Biochemist: Tryptophan stands out at this site, recurring along the target's helices. The target is a putative glutathione S-transferase from Klebsiella pneumoniae: MLTILGKRSSINVRKVLWTCEEAGLAYQQEDYGSGFKPLDTPEFQRLNPNSLVPVLLDDDFVLWESNSICRYLARKAERWDLLPAEPQPAAEVEHWMDWQATEFNTAWRHAFMGLVRKDPRFQIRWRLKRVLPPGPTACALLKRSCSVPGRG

The starting design is a 70-residue minibinder: MRKRKFNRYFFVFQDLIEGYKELKEELKKNGDDSEEAKEVLREFKELLEDIMKMNGPDEDLREEFDDIEQ

Modelled complex:
Amino acid sequence: MLTILGKRSSINVRKVLWTCEEAGLAYQQEDYGSGFKPLDTPEFQRLNPNSLVPVLLDDDFVLWESNSICRYLARKAERWDLLPAEPQPAAEVEHWMDWQATEFNTAWRHAFMGLVRKDPRFQIRWRLKRVLPPGPTACALLKRSCSVPGRG
Amino acid sequence: MRKRKFNRYFFVFQDLIEGYKELKEELKKNGDDSEEAKEVLREFKELLEDIMKMNGPDEDLREEFDDIEQ
């Protein structure tokens, strides 16, 4: 039985719930986080020491990190159209998920803290470059390695 | 359940859509009409458009994108 711990107002939680729906997986959802069950308890921290949602429970298996959860669910459901088994097409899905968790998340947090919370420590404007716009296939291939944000 | 055509952007596009919606809603709640806020939302929306262009025609991505103004 799949259980997702986290409140629906969290983008990362909704991503996992959306993945369950797309994969046709039955699940239960339990509200955790601000306004619901607390994350800073010993009980929750035994599930995720980072005190963050989402957390997946699949019977005795416990997993955190929303992108890892989404990939787990796609594989469990054998949704190779969401996450292919072959290394190269899988990597094309995964490097964008890694970019999201690093470059996008950082830029989003700065924008939120600076613009919404008015925190003076976050005075940096939106820093994400436009990704390479799609053009003919040759153009996309020529620029991909230079334009992908967050690649080392 | 409807299966999608392979789309390497499926997961990242969902994050971007939801991130855009949340930032827009929070700025609206604050009544923020600043040029800085408008510019950030515009650039964010352009990032979404770039992803759709790189993917090519995809009815599901188009529907999700069109919903950001709801």
């Amino acid at each position: 039985m799949l259980t997702i711990l986290g409140k629906r107002s969290s983008i990362n939680v909704r991503k996992v719930l959306w993945t369950c729906e797309e994969a046709g997986l039955a699940y239960q959802q339990e509200d955790y986080g601000s306004g619901f069950k607390p994350l800073d308890t010993p009980e929750f921290q035994r599930l995720n020491p980072n005190s963050l949602v989402p957390v997946l429970l699949d019977d005795d298996f416990v997993l955190w990190e929303s992108n890892s959860i989404c990939r787990y669910l796609a594989r469990k459901a054998e949704r190779w159209d969401l996450l292919p088994a072959e290394p190269q097409p899988a990597a094309e899905v995964e490097h964008w998920m890694d970019w999201q968790a690093t470059e996008f998340n950082t830029a989003w947090r700065h924008a939120f803290m600076g613009l919404v919370r008015k925190d003076p420590r976050f005075q940096i404007r939106w820093r994400l470059k436009r990704v390479l716009p799609p053009g003919p296939t040759a153009c996309a291939l020529l620029k991909r390695s230079c334009s992908v944000p967050g690649r080392g | 359940m409807r299966k999608r055509k392979f789309n390497r952007y499926f997961f990242v596009f969902q994050d971007l859509i939801e991130g855009y919606k949340e930032l827009k809603e929070e700025l609206k709640k604050n009544g923020d009409d600043s040029e800085e806020a408008k510019e950030v939302l515009r650039e964010f929306k352009e990032l979404l458009e770039d992803i759709m262009k790189m993917n090519g025609p995809d009815e599901d991505l188009r529907e999700e994108f069109d919903d950001i103004e709801q």

Structural biologist: Every structure here is predicted, and every binding outcome is computed from those structures rather than measured.

Biochemist: L23, in binder helix 1, grazes target W108, A111, F112 and V116. Is it true that L23G leaves binding unaffected?

Structural biologist: No, predicted binding drops sharply. Glycine only brushes F112, the binder shifts, and its G19 loses a backbone hydrogen bond to target W108. Leucine probably fills space and steadies the helix as flexible glycine cannot.

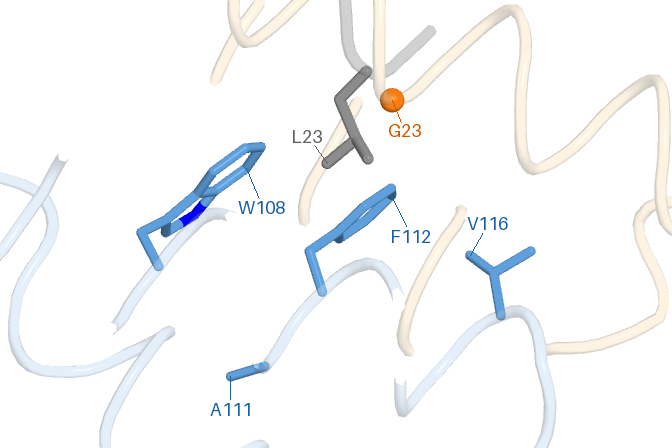
L23G near target W108, A111, F112 and V116, with the old side chain gray, the new residue orange and the target blue. Each close-up shows one of several predicted models, with close polar atoms joined by dashes; some don't hold up in repeat predictions, and the text doesn't count them.

Biochemist: Binder loop residue R8 forms a salt bridge with target E92. If we make R8L, do we lose affinity?

Structural biologist: Yes, predicted affinity falls. Leucine settles against target C70, R71, L82 and M97, while binder R4 and F6 lose earlier contacts. Burying it apparently pulls the loop into a poorer arrangement.

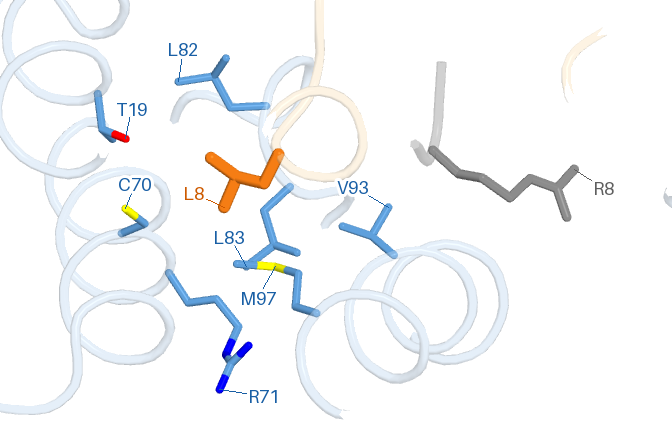
R8L near target C70, R71, L82 and M97, with the old binder laid onto the new pose.

Biochemist: Binder M1 touches target E22, and M54, in binder helix 2, touches target V131, L132 and P133. Would a candidate with M1R and M54F bind differently from the running best?

Structural biologist: No, essentially no differently in the prediction. Arginine meets target G24, and phenylalanine target P133 and P134, seemingly an even trade. Neither is kept.

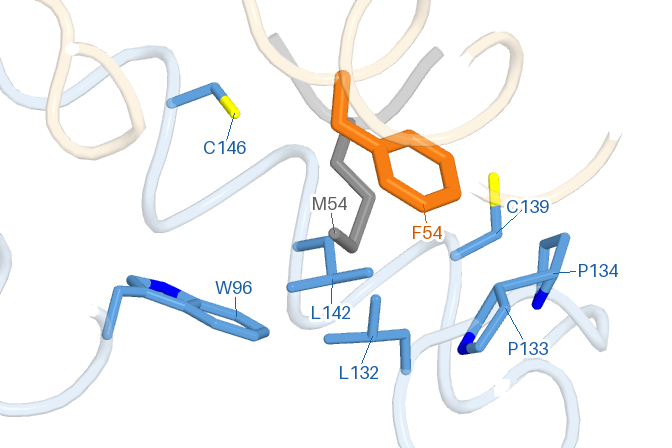
M54F near target L132, P133 and P134.

Biochemist: In helix 1, binder D15 pairs with target K15 and touches Q100; in helix 2, binder L47 touches target V131. Is binding better or worse after D15Q with L47D?

Structural biologist: Worse, as modelled. Glutamine hydrogen-bonds to target N12 but loses the salt bridge, and aspartate lies against target L132. Charge beside that nonpolar residue may be costly, though the replacements cannot be judged separately.

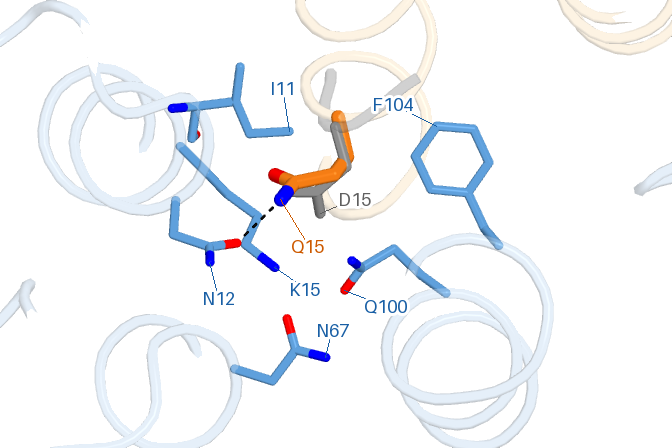
D15Q near target I11, N12, K15 and Q100.

Biochemist: F10, in binder helix 1, rests against target E22 and L82. Would F10N leave binding unaffected?

Structural biologist: Yes, predicted binding is essentially unchanged. Asparagine only skims target W18, D81 and L82, but binder R4 and Q14 gain contacts with W18, perhaps compensating. The starting design remains the running best.

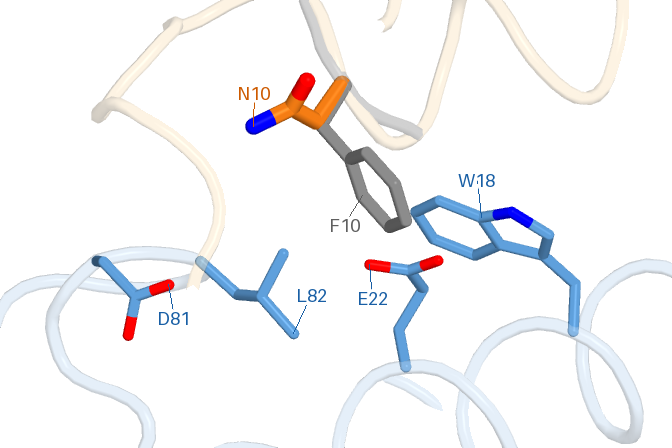
F10N near target W18, E22, D81 and L82.

Biochemist: Binder D15 again pairs with target K15, while F44, in binder helix 2, meets target F104, W108 and W126. Do D15S and F44I together cost affinity?

Structural biologist: No, we gain predicted affinity, and this candidate becomes the running best. Serine hydrogen-bonds to K15, and isoleucine touches F104. Binder L23 now packs against target W108 and F112, and binder V40 against target A111. Smaller side chains may let the helices seat closer, but neither replacement earns the credit alone.

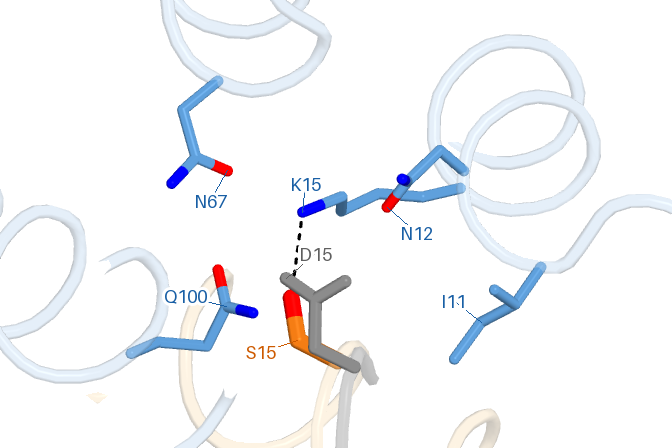
D15S near target K15 and Q100.

Biochemist: L16, in binder helix 1, lies against target W99 and F104. Would L16I bind any differently?

Structural biologist: No, computed binding is similar, so leucine stays. Isoleucine keeps the F104 contact, which may suffice.

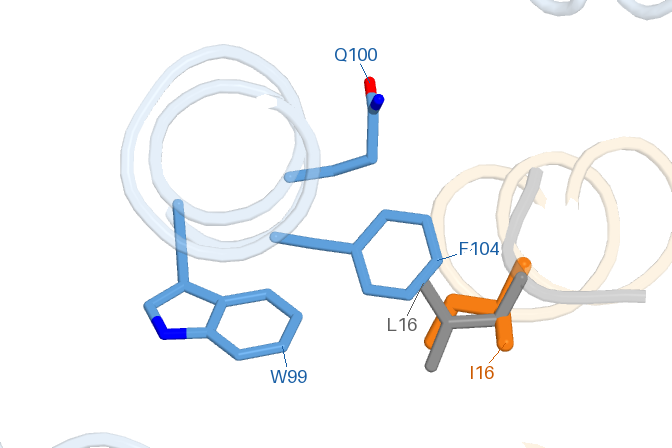
L16I near target W99, Q100 and F104.

Biochemist: Binder R8 contacts target E92 and V93, and G19, in binder helix 1, hydrogen-bonds through its backbone to target W108. Better or worse after R8K with G19S?

Structural biologist: Neither, predicted binding is similar, and both are set aside. Lysine preserves the salt bridge, while serine keeps the backbone bond and touches target F104 and W108. Both look conservative here.

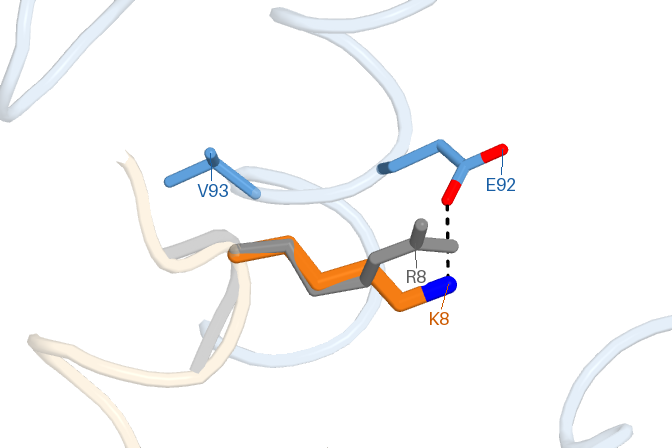
R8K near target E92 and V93.

Biochemist: L27, in binder helix 1, sits against target L115 and V116, and E64, in binder helix 3, brushes target W18. Do L27K and E64W leave binding unaffected?

Structural biologist: No, predicted binding drops steeply. The binder cannot be placed reliably, so contacts offer no explanation. Lysine facing a nonpolar patch is a plausible cause, but the bulky tryptophan may contribute.

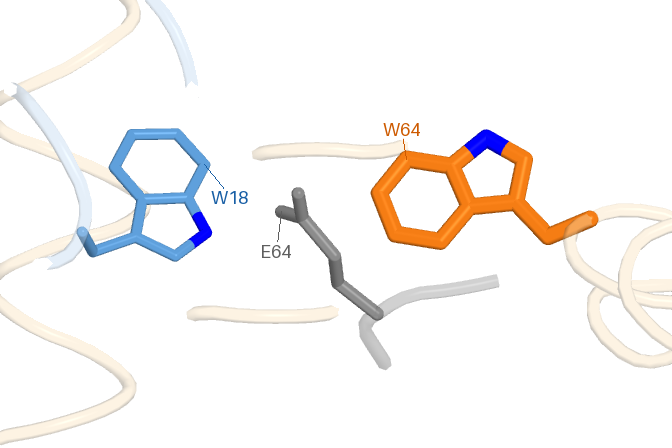
E64W near target W18, with the variant laid onto the earlier design's pose.

Biochemist: Binder R8 still pairs with target E92. If we make R8S, do we lose affinity?

Structural biologist: No, predicted affinity is kept. Serine touches target E92 and V93 without a salt bridge, suggesting that the bridge is dispensable. The running best stands.

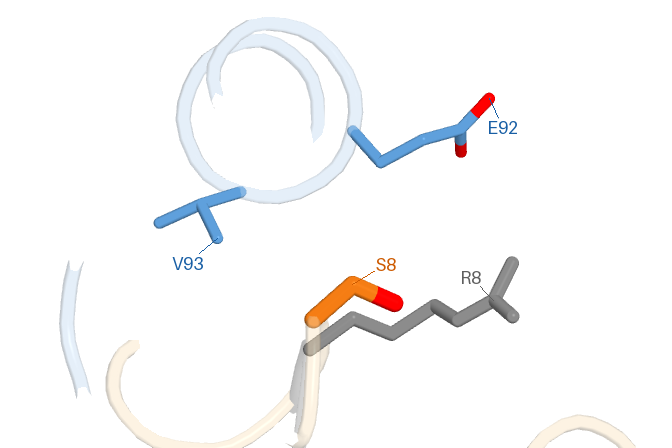
R8S near target E92 and V93.

Biochemist: F11, in binder helix 1, nestles among target C70, L82, V93 and M97; V40, in binder helix 2, meets target A111 and L115. Would F11I with V40E bind differently?

Structural biologist: No, essentially no differently as modelled, and neither is retained. Isoleucine keeps only L82 and M97, while glutamate holds valine's contacts and adds a salt bridge to target R125. A loss and a gain may cancel.

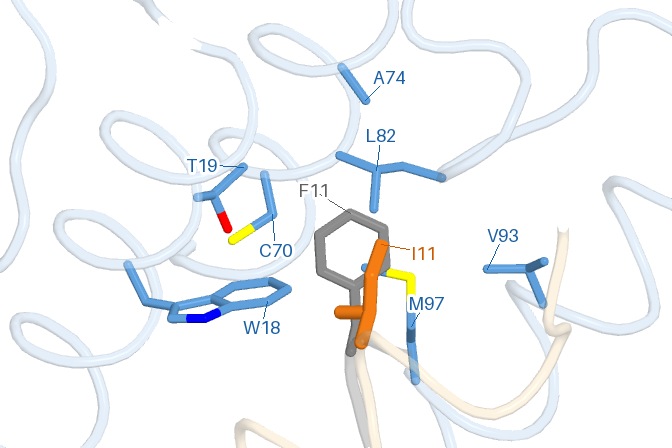
F11I near target C70, L82, V93 and M97.

Biochemist: Back at binder L16, against target W99 and F104, is binding better or worse after L16F?

Structural biologist: Worse, the prediction says. Phenylalanine touches the same partners, so those contacts don't explain it. Packing around target W18 changes, hinting that the larger ring nudges the helix.

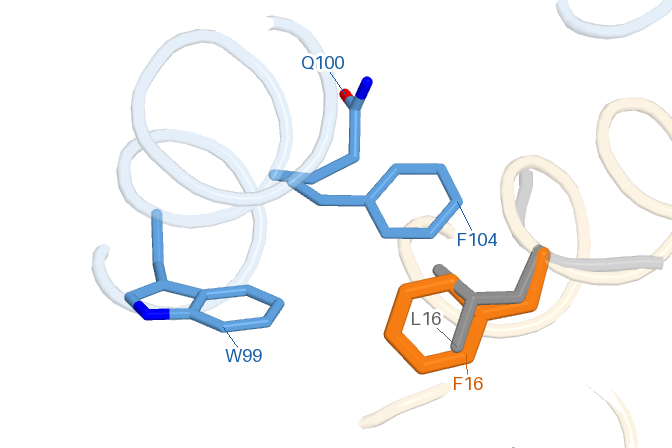
L16F near target W99, Q100 and F104.

Biochemist: Binder loop residue N7 scarcely reaches target D81. Is it true that N7Q leaves binding unaffected?

Structural biologist: No, predicted binding rises, making this the running best. Glutamine forms a backbone-to-backbone hydrogen bond and another hydrogen bond with D81, and rests on target L82. Its extra length probably helps anchor the loop, although binder R4 loses its salt bridge to target E22.

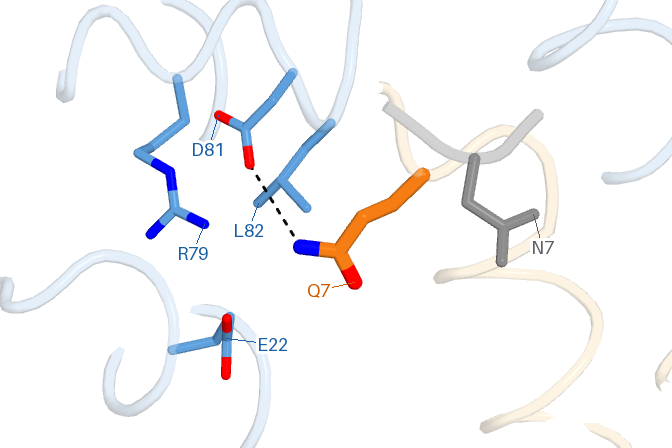
N7Q near target D81 and L82.

Biochemist: Binder loop residue R4 now touches target D81 and the like-charged R79, while binder E64 grazes target W18. Do we lose affinity with R4K and E64Q?

Structural biologist: No, computed affinity holds. Lysine finds no stable partner, and glutamine leans on W18, so arginine's contacts may be worth little. Neither replacement carries forward.

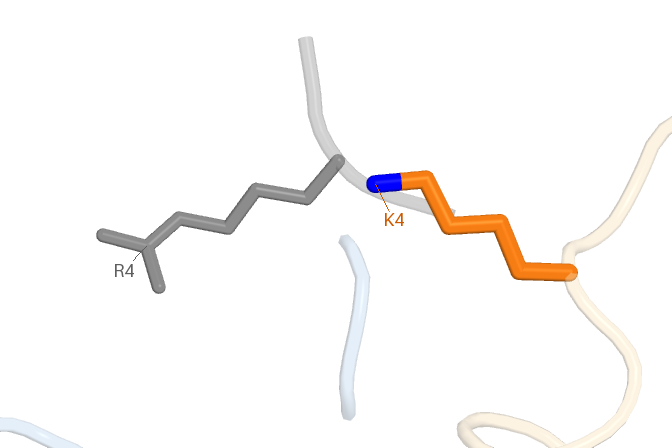
R4K, with the old binder laid onto the new pose and no target residue near enough to draw.

Biochemist: E36, in binder helix 2, touches target L115. Would E36D bind differently from the running best?

Structural biologist: No, it is expected to bind much the same, so glutamate stays. The shorter acid touches target R125 instead, apparently an equivalent contact.

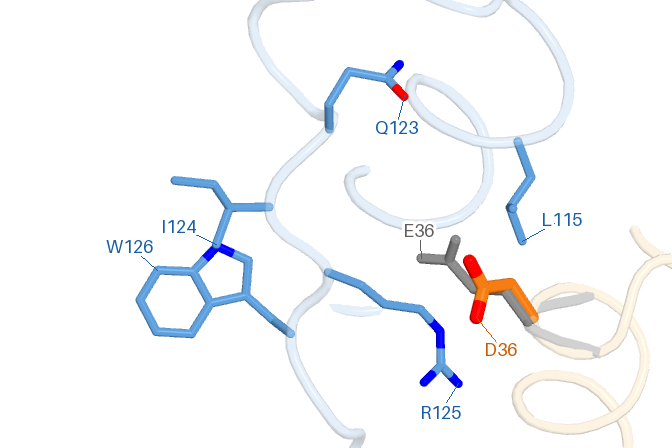
E36D near target L115 and R125.

Biochemist: Binder M54 now rests on target W96. Better or worse after M54E?

Structural biologist: Worse, by prediction. Glutamate leaves W96 and only skirts target P133 and P136, while binder Q7 loses a hydrogen bond to target D81. With phenylalanine tolerated in an earlier pair, this position seems to prefer nonpolar side chains.

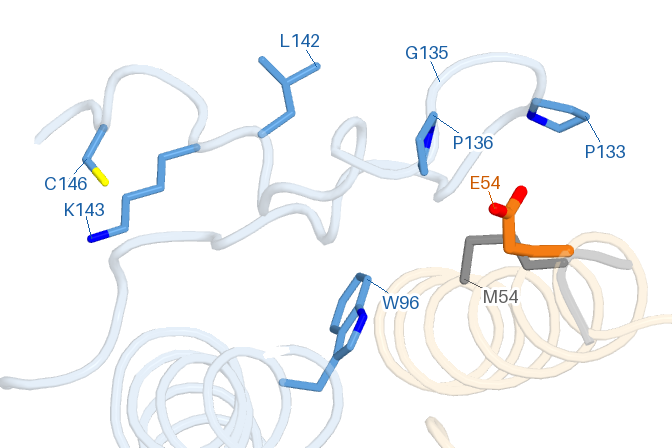
M54E near target W96, P133 and P136.

Biochemist: Which candidate is best overall?

Structural biologist: The one carrying N7Q, D15S and F44I, with a confidently modelled interface and better predicted binding than the start: MRKRKFQRYFFVFQSLIEGYKELKEELKKNGDDSEEAKEVLREIKELLEDIMKMNGPDEDLREEFDDIEQ

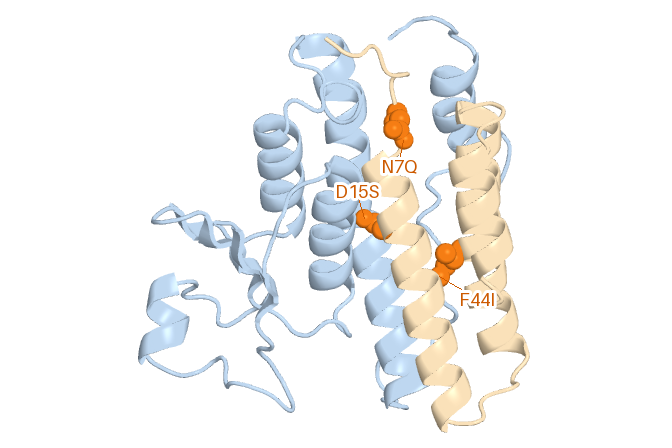
The final complex, with the target pale blue, the binder pale orange, and the N7Q, D15S and F44I side chains as orange spheres.

Biochemist: What does this target want from a binder?

Structural biologist: The predictions favor a nonpolar face on helix 1: binder F11 against target L82 and M97, binder L16 against target W99 and F104, binder L23 against target W108 and F112, and binder L27 against target L115 and V116. Around that face, they favor glutamine at binder position 7 to bond with target D81, serine at 15 together with isoleucine at 44, and a nonpolar residue at 54.

On the binder, they argue against glycine at 23, phenylalanine at 16, leucine at 8 and glutamate at 54. They also disfavor D15Q with L47D and, strongly, L27K with E64W. Each pair puts a charge in place of an interface leucine, though that change is never isolated.